A cysteine on one strand of the target, a transcription elongation factor from Bacteroidota, lay where the CDR1 and CDR2 loops of a nanobody converged. From there the site spread over neighboring strands and onto helices within reach of CDR3. All structures and outcomes described here came from computation and remain unverified by measurement.

Target sequence: MDKVALKTTLIKAHQEMLQQLRDEYASYQSGGNLNLDEVRDAGDSSHREETEEYLQALERQIHQREHEIKMLRDLDFGHKTSVTMGAVALVNGQYYIIGIPACQFDFEEKHFIAMSADAPFYQVLMDKKQNDSFVFNDKTFMIESIF

Starting nanobody: QVQLVESGGGLVQPGGSLRLSCVASGFTYSSINFDSMGWFRQAPGKEREGLSRIFGRDGIGTSYSDSVKGRFTISRDNAKNTVYLQMNSLKPEDTAVYYCARGYGENLGPEDWLYWGQGTQVTVSS

Predicted complex (target, then binder):
């Protein structure tokens, strides 16, 4: 598995998401300004509060994506032999990336699911090695490969 | 334009069941998927409460709040871009507006959930 290309793809995809969030933030901010021509009443105050709450949520997401890109750049994606930060594990035919917040994507005809350290599935999976088995939600899983 | 549309709410007797649906549309994001979908609810005079989250294939990323665990089941049909909440053993305390949400959330806190539906009313009447 080309983990250098995988890391580059992840960073690029996160940068694209960050740009989309920034564009959406700018769009809603401009839309909020355009509403200044409307009559000021109780309804207008309610609409402004909802717009501000949404913009705050977008801003939190923008900051989170910025933080994740920095984490990705510093993450050790070198080859791993156990399920640790920066490992890729093939478990019951599904590829999992350990150490970045939840996302999904396709790379080289394979589907990847990335999980943070807080995910319950990762907590059971942590520090395991190739051919280890475990139970999660009453289903048996086996680690086929680690990269 | 991003939309989440809930349906399936209504009036039900205590001990009854309802199945909520949420159809997502207008998502044209890049190669990375925010594929976290969740259900929240808000009762009158209370804060919005996260109930369940689904992420990833095969239900590996499912979670439930303690208040609904064992009674509610989240599922999805990716072909229909739809997420479901099966609600069993309903109680009067489950009366609320139920919201579908989509975002980057890994937990049931609402701050990480970016897109919200309009909500559907569920009333459990004794």
């Amino acid at each position: 598995m080309d983990k250098v290309a995988l890391k580059t793809t992840l960073i690029k995809a996160h940068q694209e998401m960050l740009q989309q969030l920034r564009d959406e933030y700018a769009s809603y901010q401009s839309g909020g300004n355009l509403n200044l021509d409307e009559v000021r009443d109780a309804g207008d105050s309610s609409h402004r509060e909802e717009t501000e709450e949404y913009l705050q949520a977008l801003e939190r997401q923008i900051h989170q994506r910025e933080h994740e890109i920095k984490m990705l750049r510093d993450l050790d994606f070198g080859h791993k032999t156990s399920v640790t930060m920066g490992a890729v594990a093939l478990v019951n035919g599904q590829y999992y990336i350990i150490g970045i917040p939840a996302c999904q994507f396709d790379f080289e005809e394979k589907h990847f699911i990335a999980m943070s350290a807080d995910a319950p599935f990762y907590q059971v999976l942590m520090d395991k090695k190739q051919n280890d088995s475990f139970v999660f939600n009453d289903k048996t899983f086996m680690i086929e490969s680690i990269f | 334009q991003v939309q989440l549309v809930e349906s399936g709410g209504g009036l039900v007797q205590p001990g009854g069941s309802l199945r909520l649906s949420c159809v997502a549309s207008g998502f044209t994001y890049s190669s990375i998927n925010f594929d976290s979908m969740g259900w929240f609810r808000q009762a009158p005079g209370k804060e919005r409460e996260g109930l369940s989250r689904i992420f990833g294939r095969d239900g590996i990323g499912t979670s439930y709040s303690d208040s609904v665990k064992g009674r509610f089941t989240i599922s999805r049909d990716n072909a229909k871009n739809t997420v479901y909440l099966q609600m069993n053993s309903l109680k009067p305390e489950d009366t609320a507006v139920y919201y579908c949400a989509r975002g980057y959330g890994e937990n049931l806190g609402p701050e990480d959930w970016l897109y919200w539906g309009q909500g559907t009313q569920v009333t459990v009447s004794s």

Numbering runs sequentially along each chain and follows no antibody scheme. At the start, the binder's Ile32 and Phe55 both rested against that cysteine, Cys103, while its Asn33 formed a backbone-to-backbone hydrogen bond with target Gln104.

The first variant combined Phe55Trp with Tyr104Phe and was expected to be a weaker binder than the start. Binder Phe55 had lain against target Ala102, Cys103, Gln104 and Ile113, and binder Tyr104 against target Gln61. The variant could not be placed reliably. An indole may have been too bulky, but its effect could not be separated from the loss of the tyrosine hydroxyl.

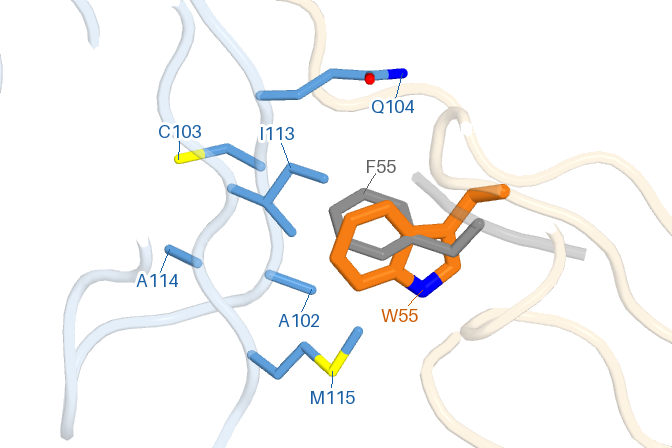
Phe55Trp, with the old side chain gray, the new one orange and target residues including Ala102, Cys103 and Ile113 blue. Each close-up shows one of several predicted models, with close polar atoms joined by dashes; the text counts only contacts that most of the models share.

Gly59Ile with Glu111Val left predicted affinity about the same. Both positions had only grazed the target. Now the isoleucine leaned on target Asn137, and the valine lay against target Arg60 and hydrogen-bonded to it through its backbone. Covering such polar side chains with hydrocarbon probably offered little, and neither substitution was kept.

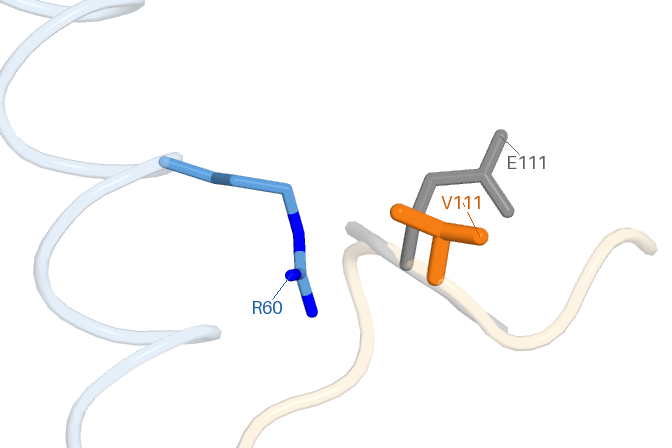
Glu111Val beside target Arg60.

Pairing Tyr104Leu with Asp112Gly was computed to be unfavorable. The leucine met target Met17 where the tyrosine had met target Gln61, and binder position 112 only brushed that glutamine before and after. Losing the ring, removing a charge or loosening CDR3 with glycine could each have been responsible.

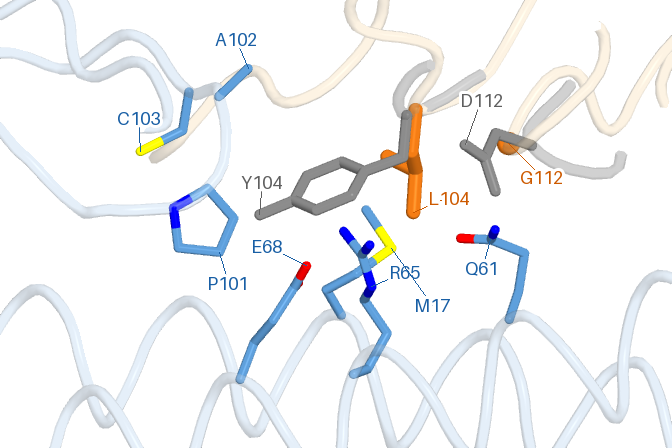
Tyr104Leu and Asp112Gly near target Met17, Gln61 and Arg65.

Gly56Thr with Glu106Leu was expected to reduce affinity sharply. Binder Glu106 had rested on target Pro101 and Ala102, hydrogen-bonding to the Ala102 backbone and to target Ser116, which a leucine side chain cannot do. Binder Gly56 had skimmed target Gln104 and Ile113, perhaps with no room for threonine. The variant had no dependable pose, so either explanation remained possible.

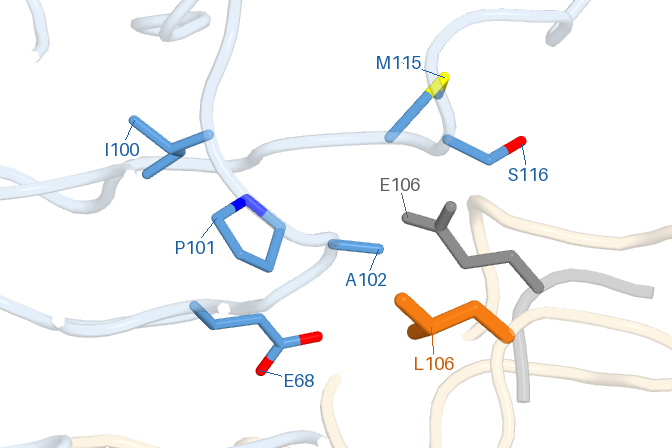
Glu106Leu near target Pro101, Ala102 and Ser116.

A variant carrying Ser30Asn and Phe34Met was predicted to bind more tightly and became the best design so far. Where the serine had hardly reached target Met17 and Gln20, the asparagine lay against the former and hydrogen-bonded to the latter. Binder Met34 kept the phenylalanine's contact with Met17 and also reached target Arg65, plausibly because a flexible chain could follow a surface that a rigid ring could not.

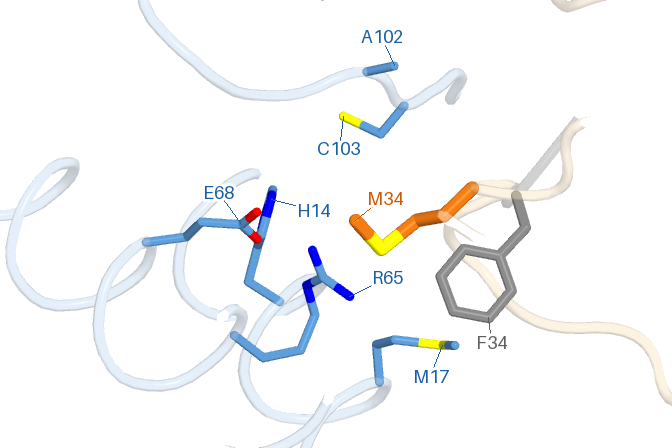
Phe34Met among target His14, Met17, Arg65 and Cys103.

The reversal Asn30Ser made no appreciable difference to predicted binding. It gave up the hydrogen bond to target Gln20 and most of the contact with target Met17, so the preceding gain apparently came mainly from binder Met34. The best design so far retained Asn30.

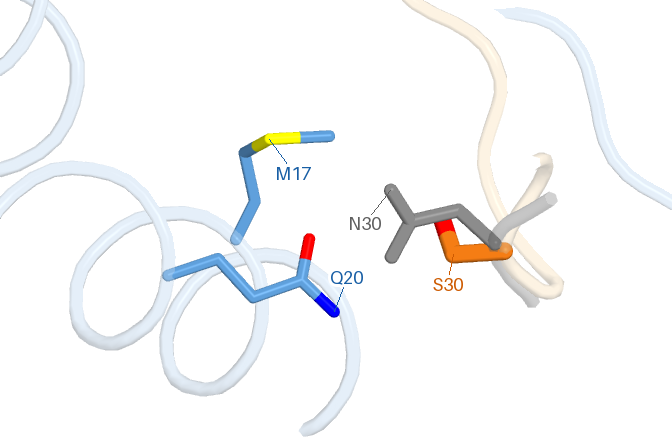
Asn30Ser beside target Met17 and Gln20.

Arg57Ser was computed to be roughly neutral. The arginine had leaned on target His111, whereas serine found no lasting partner, suggesting that this contact was worth little. Arg57 stayed in the binder.

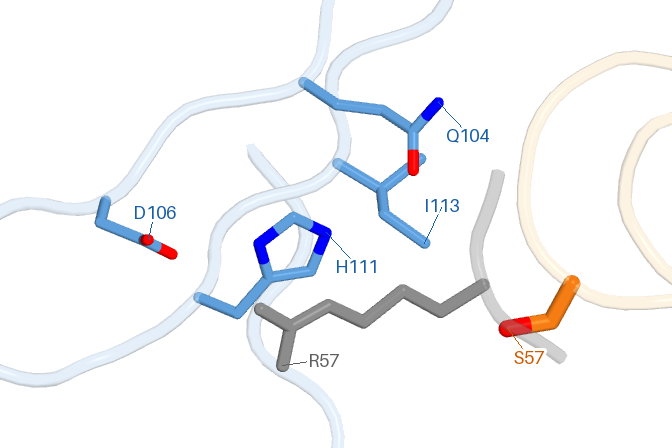
Arg57Ser near target Gln104, Asp106 and His111.

Together, Asn33Ser and Met34Phe were expected to hurt. Serine preserved the main-chain hydrogen bond with target Gln104. The phenylalanine touched target Ala13, His14, Met17 and Cys103 but lost Arg65, and binder Ile32 parted from His14. This fitted a preference for methionine despite the ring's broad contact, although the serine may have contributed.

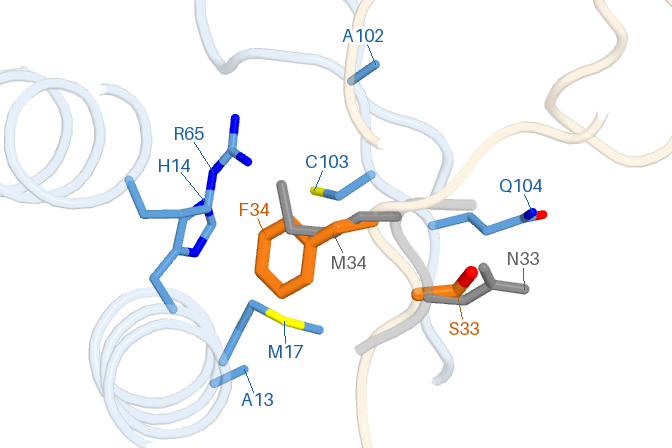
Met34Phe and Asn33Ser near target Met17, Arg65, Cys103 and Gln104.

Met34Asn alone was predicted to bind more weakly. Asparagine touched target Met17 and Cys103 but, like phenylalanine, missed Arg65. A short polar amide was probably a poor match for these sulfur-containing neighbors, and the binder's Phe55 also lost contact with target Gln104.

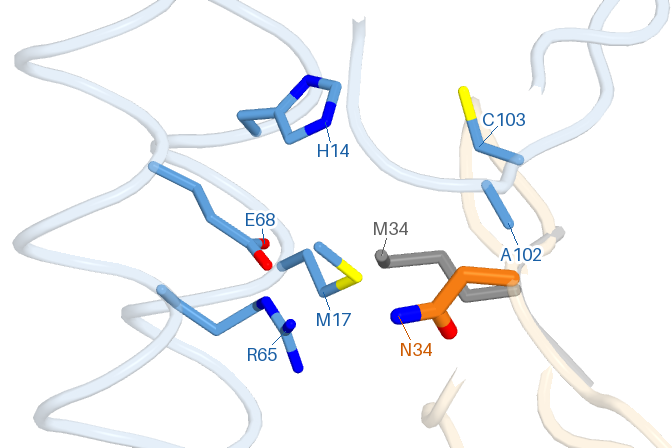
Met34Asn among target Met17, Arg65 and Cys103.

Combining Asn30Gln with Phe55Leu was expected to reduce affinity. Glutamine still hydrogen-bonded to target Gln20, though it left Met17. Leucine only skimmed target Ala102, Gln104 and Ala114, where the ring had sat on Ala102, Cys103 and Gln104. That loosening seemed the likelier cause, but the pair could not establish it.

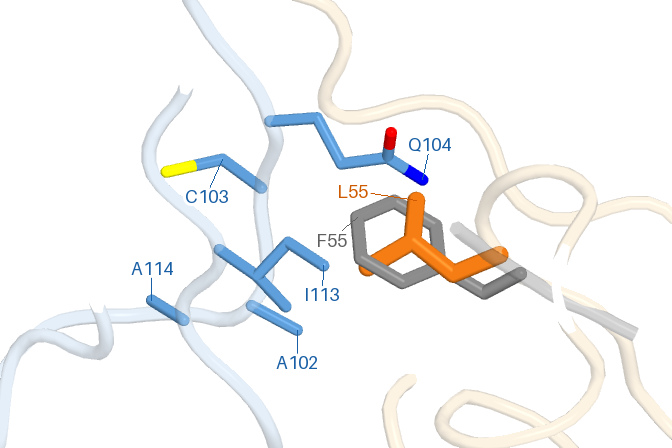
Phe55Leu near target Ala102, Gln104 and Ala114.

Phe55Tyr was computed to be unfavorable. The ring stayed on target Ala102 and Cys103, and its hydroxyl bonded to the target backbone at Cys103 and Ala114. However, it left target Gln104, and binder Glu106 lost its hydrogen bonds to target Ala102 and Ser116. The new bonds seemed to come at the expense of an existing network.

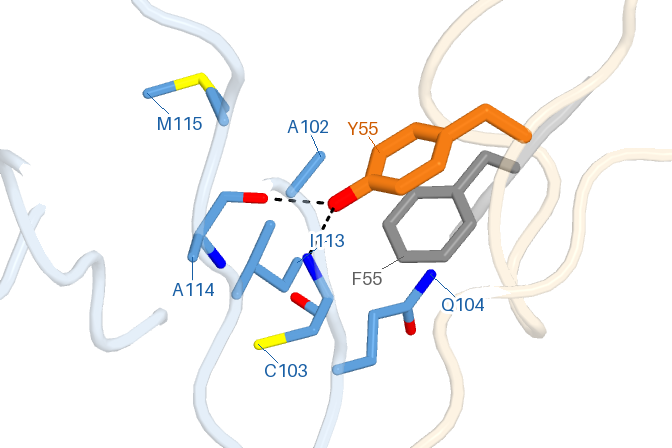
Phe55Tyr near target Ala102, Cys103 and Ala114.

With Ile60Tyr, predicted affinity hardly moved. The isoleucine had nestled among target Tyr96, Met115, Phe121 and Phe141, while tyrosine lay on target Ile113 and Met115. One hydrophobic contact apparently stood in for another, even with some hydrogen bonding lost elsewhere. The binder kept Ile60.

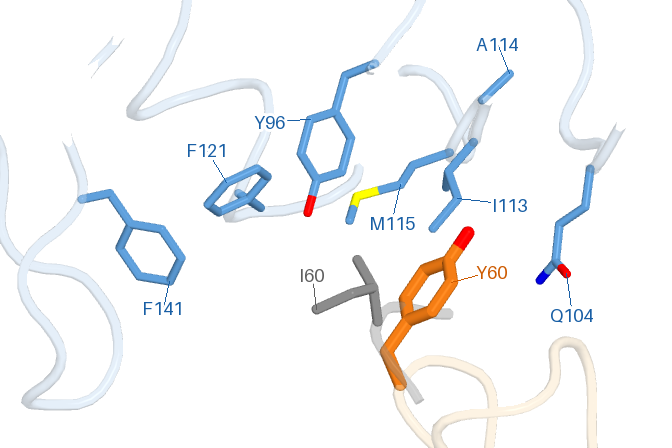
Ile60Tyr among target Tyr96, Ile113, Met115, Phe121 and Phe141.

On its own, Phe55Leu was expected to give a weaker binder. Leucine held on to target Ala102 but not Cys103 or Gln104. Binder Glu106 also lost its bond to target Ser116 and came near the like charge of target Glu68. As with tyrosine, replacing the phenylalanine appeared to unsettle CDR3 as well as the local fit.

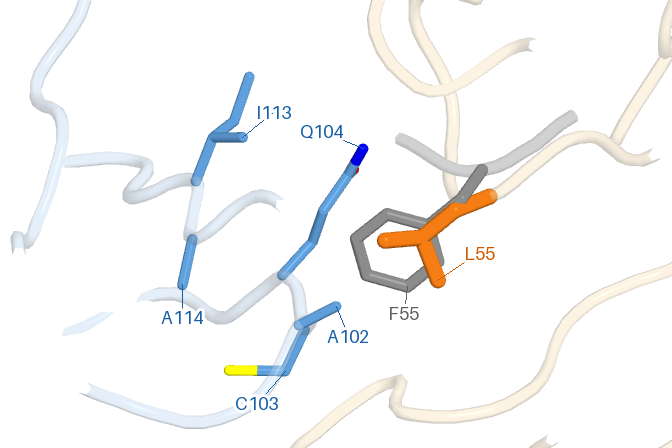
Phe55Leu beside target Ala102, Cys103 and Gln104.

Arg57Asn was expected neither to help nor to hurt, and was not carried forward. Like serine before it, asparagine gave up target His111 without settling against anything else, which again suggested that the arginine side chain was dispensable.

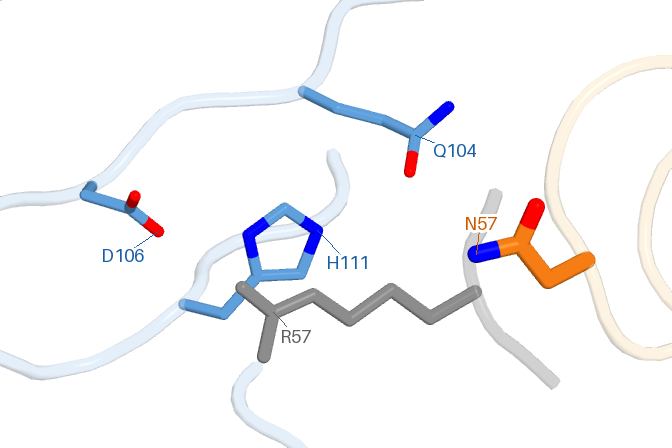
Arg57Asn near target Gln104, Asp106 and His111.

Gly61Leu was expected to enhance affinity, and this variant became the best design so far. Glycine had made no persistent contact, whereas leucine reached target Ile113, Met115 and Phe121. It probably buried hydrophobic surface that binder Ile60 had left uncovered. Contacts shifted elsewhere too, with binder Phe55 gaining target Ile113 and binder Leu114 leaving target Leu58.

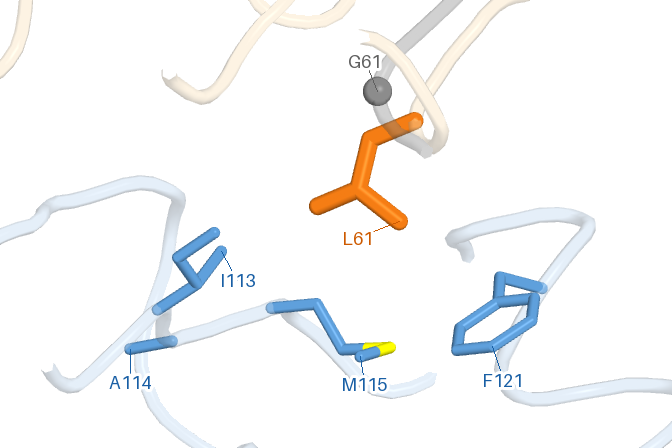
Gly61Leu beside target Ile113, Met115 and Phe121.

A variant with Tyr104Thr and Leu114Phe was predicted to bind more weakly. Threonine traded the tyrosine's contact with target Gln61 for a hydrogen bond to target Gln64. Where leucine had touched target Tyr54 and Ala57, phenylalanine lay along Ala57, Arg60, Gln61 and Gln64. In CDR2, the binder's Asp58, Ile60 and Leu61 lost their respective contacts with target Tyr96, Phe121 and Met115. Those losses may have outweighed the gains, though neither substitution could be singled out.

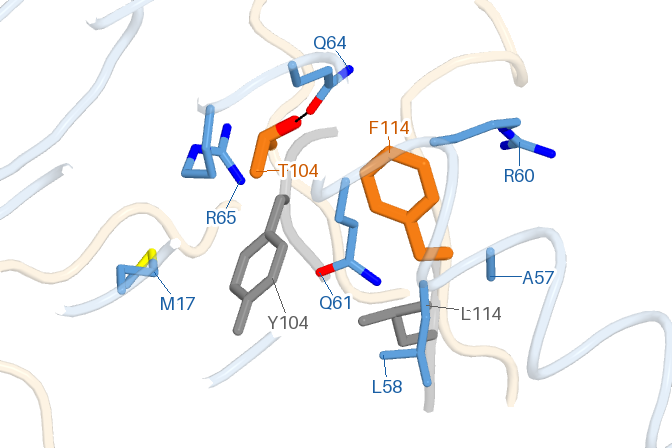
Leu114Phe and Tyr104Thr near target Ala57, Arg60, Gln61 and Gln64.

The best design overall carried Ser30Asn, Phe34Met and Gly61Leu. It was expected to be a far stronger binder than the start, with moderate confidence in its modelled interface.

Final nanobody: QVQLVESGGGLVQPGGSLRLSCVASGFTYNSINMDSMGWFRQAPGKEREGLSRIFGRDGILTSYSDSVKGRFTISRDNAKNTVYLQMNSLKPEDTAVYYCARGYGENLGPEDWLYWGQGTQVTVSS

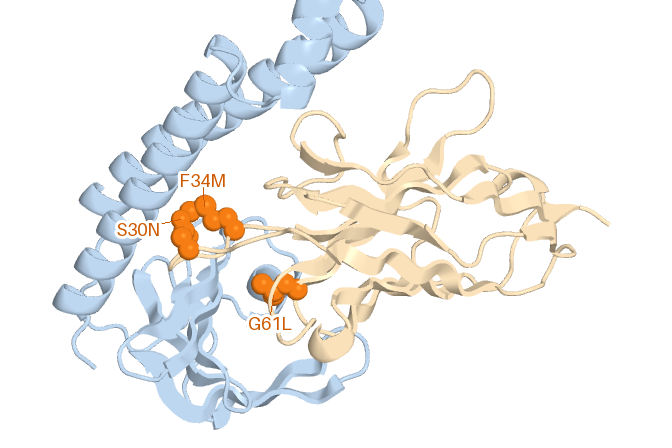
The whole final complex, with the target pale blue, the binder pale orange and the side chains that differ from the start as orange spheres.

Taken together, the predictions favored a binder that covered two largely nonpolar patches. Around target Cys103 and Met17, they preferred a flexible methionine at binder position 34 and phenylalanine at 55. Around target Ile113, Met115 and Phe121, they preferred leucine to glycine at binder position 61 and accepted either isoleucine or tyrosine at 60. Keeping the binder's aromatic Tyr104, hydrogen-bonding Glu106 and small Gly56 also looked prudent, although these were changed only in paired substitutions. Binder position 57 tolerated small polar residues, and position 30 took serine or asparagine. The predictions disfavored asparagine and probably phenylalanine at binder position 34, along with leucine, tyrosine and possibly tryptophan at 55, where even new hydrogen bonds did not appear to repay disturbing the contacts already in place.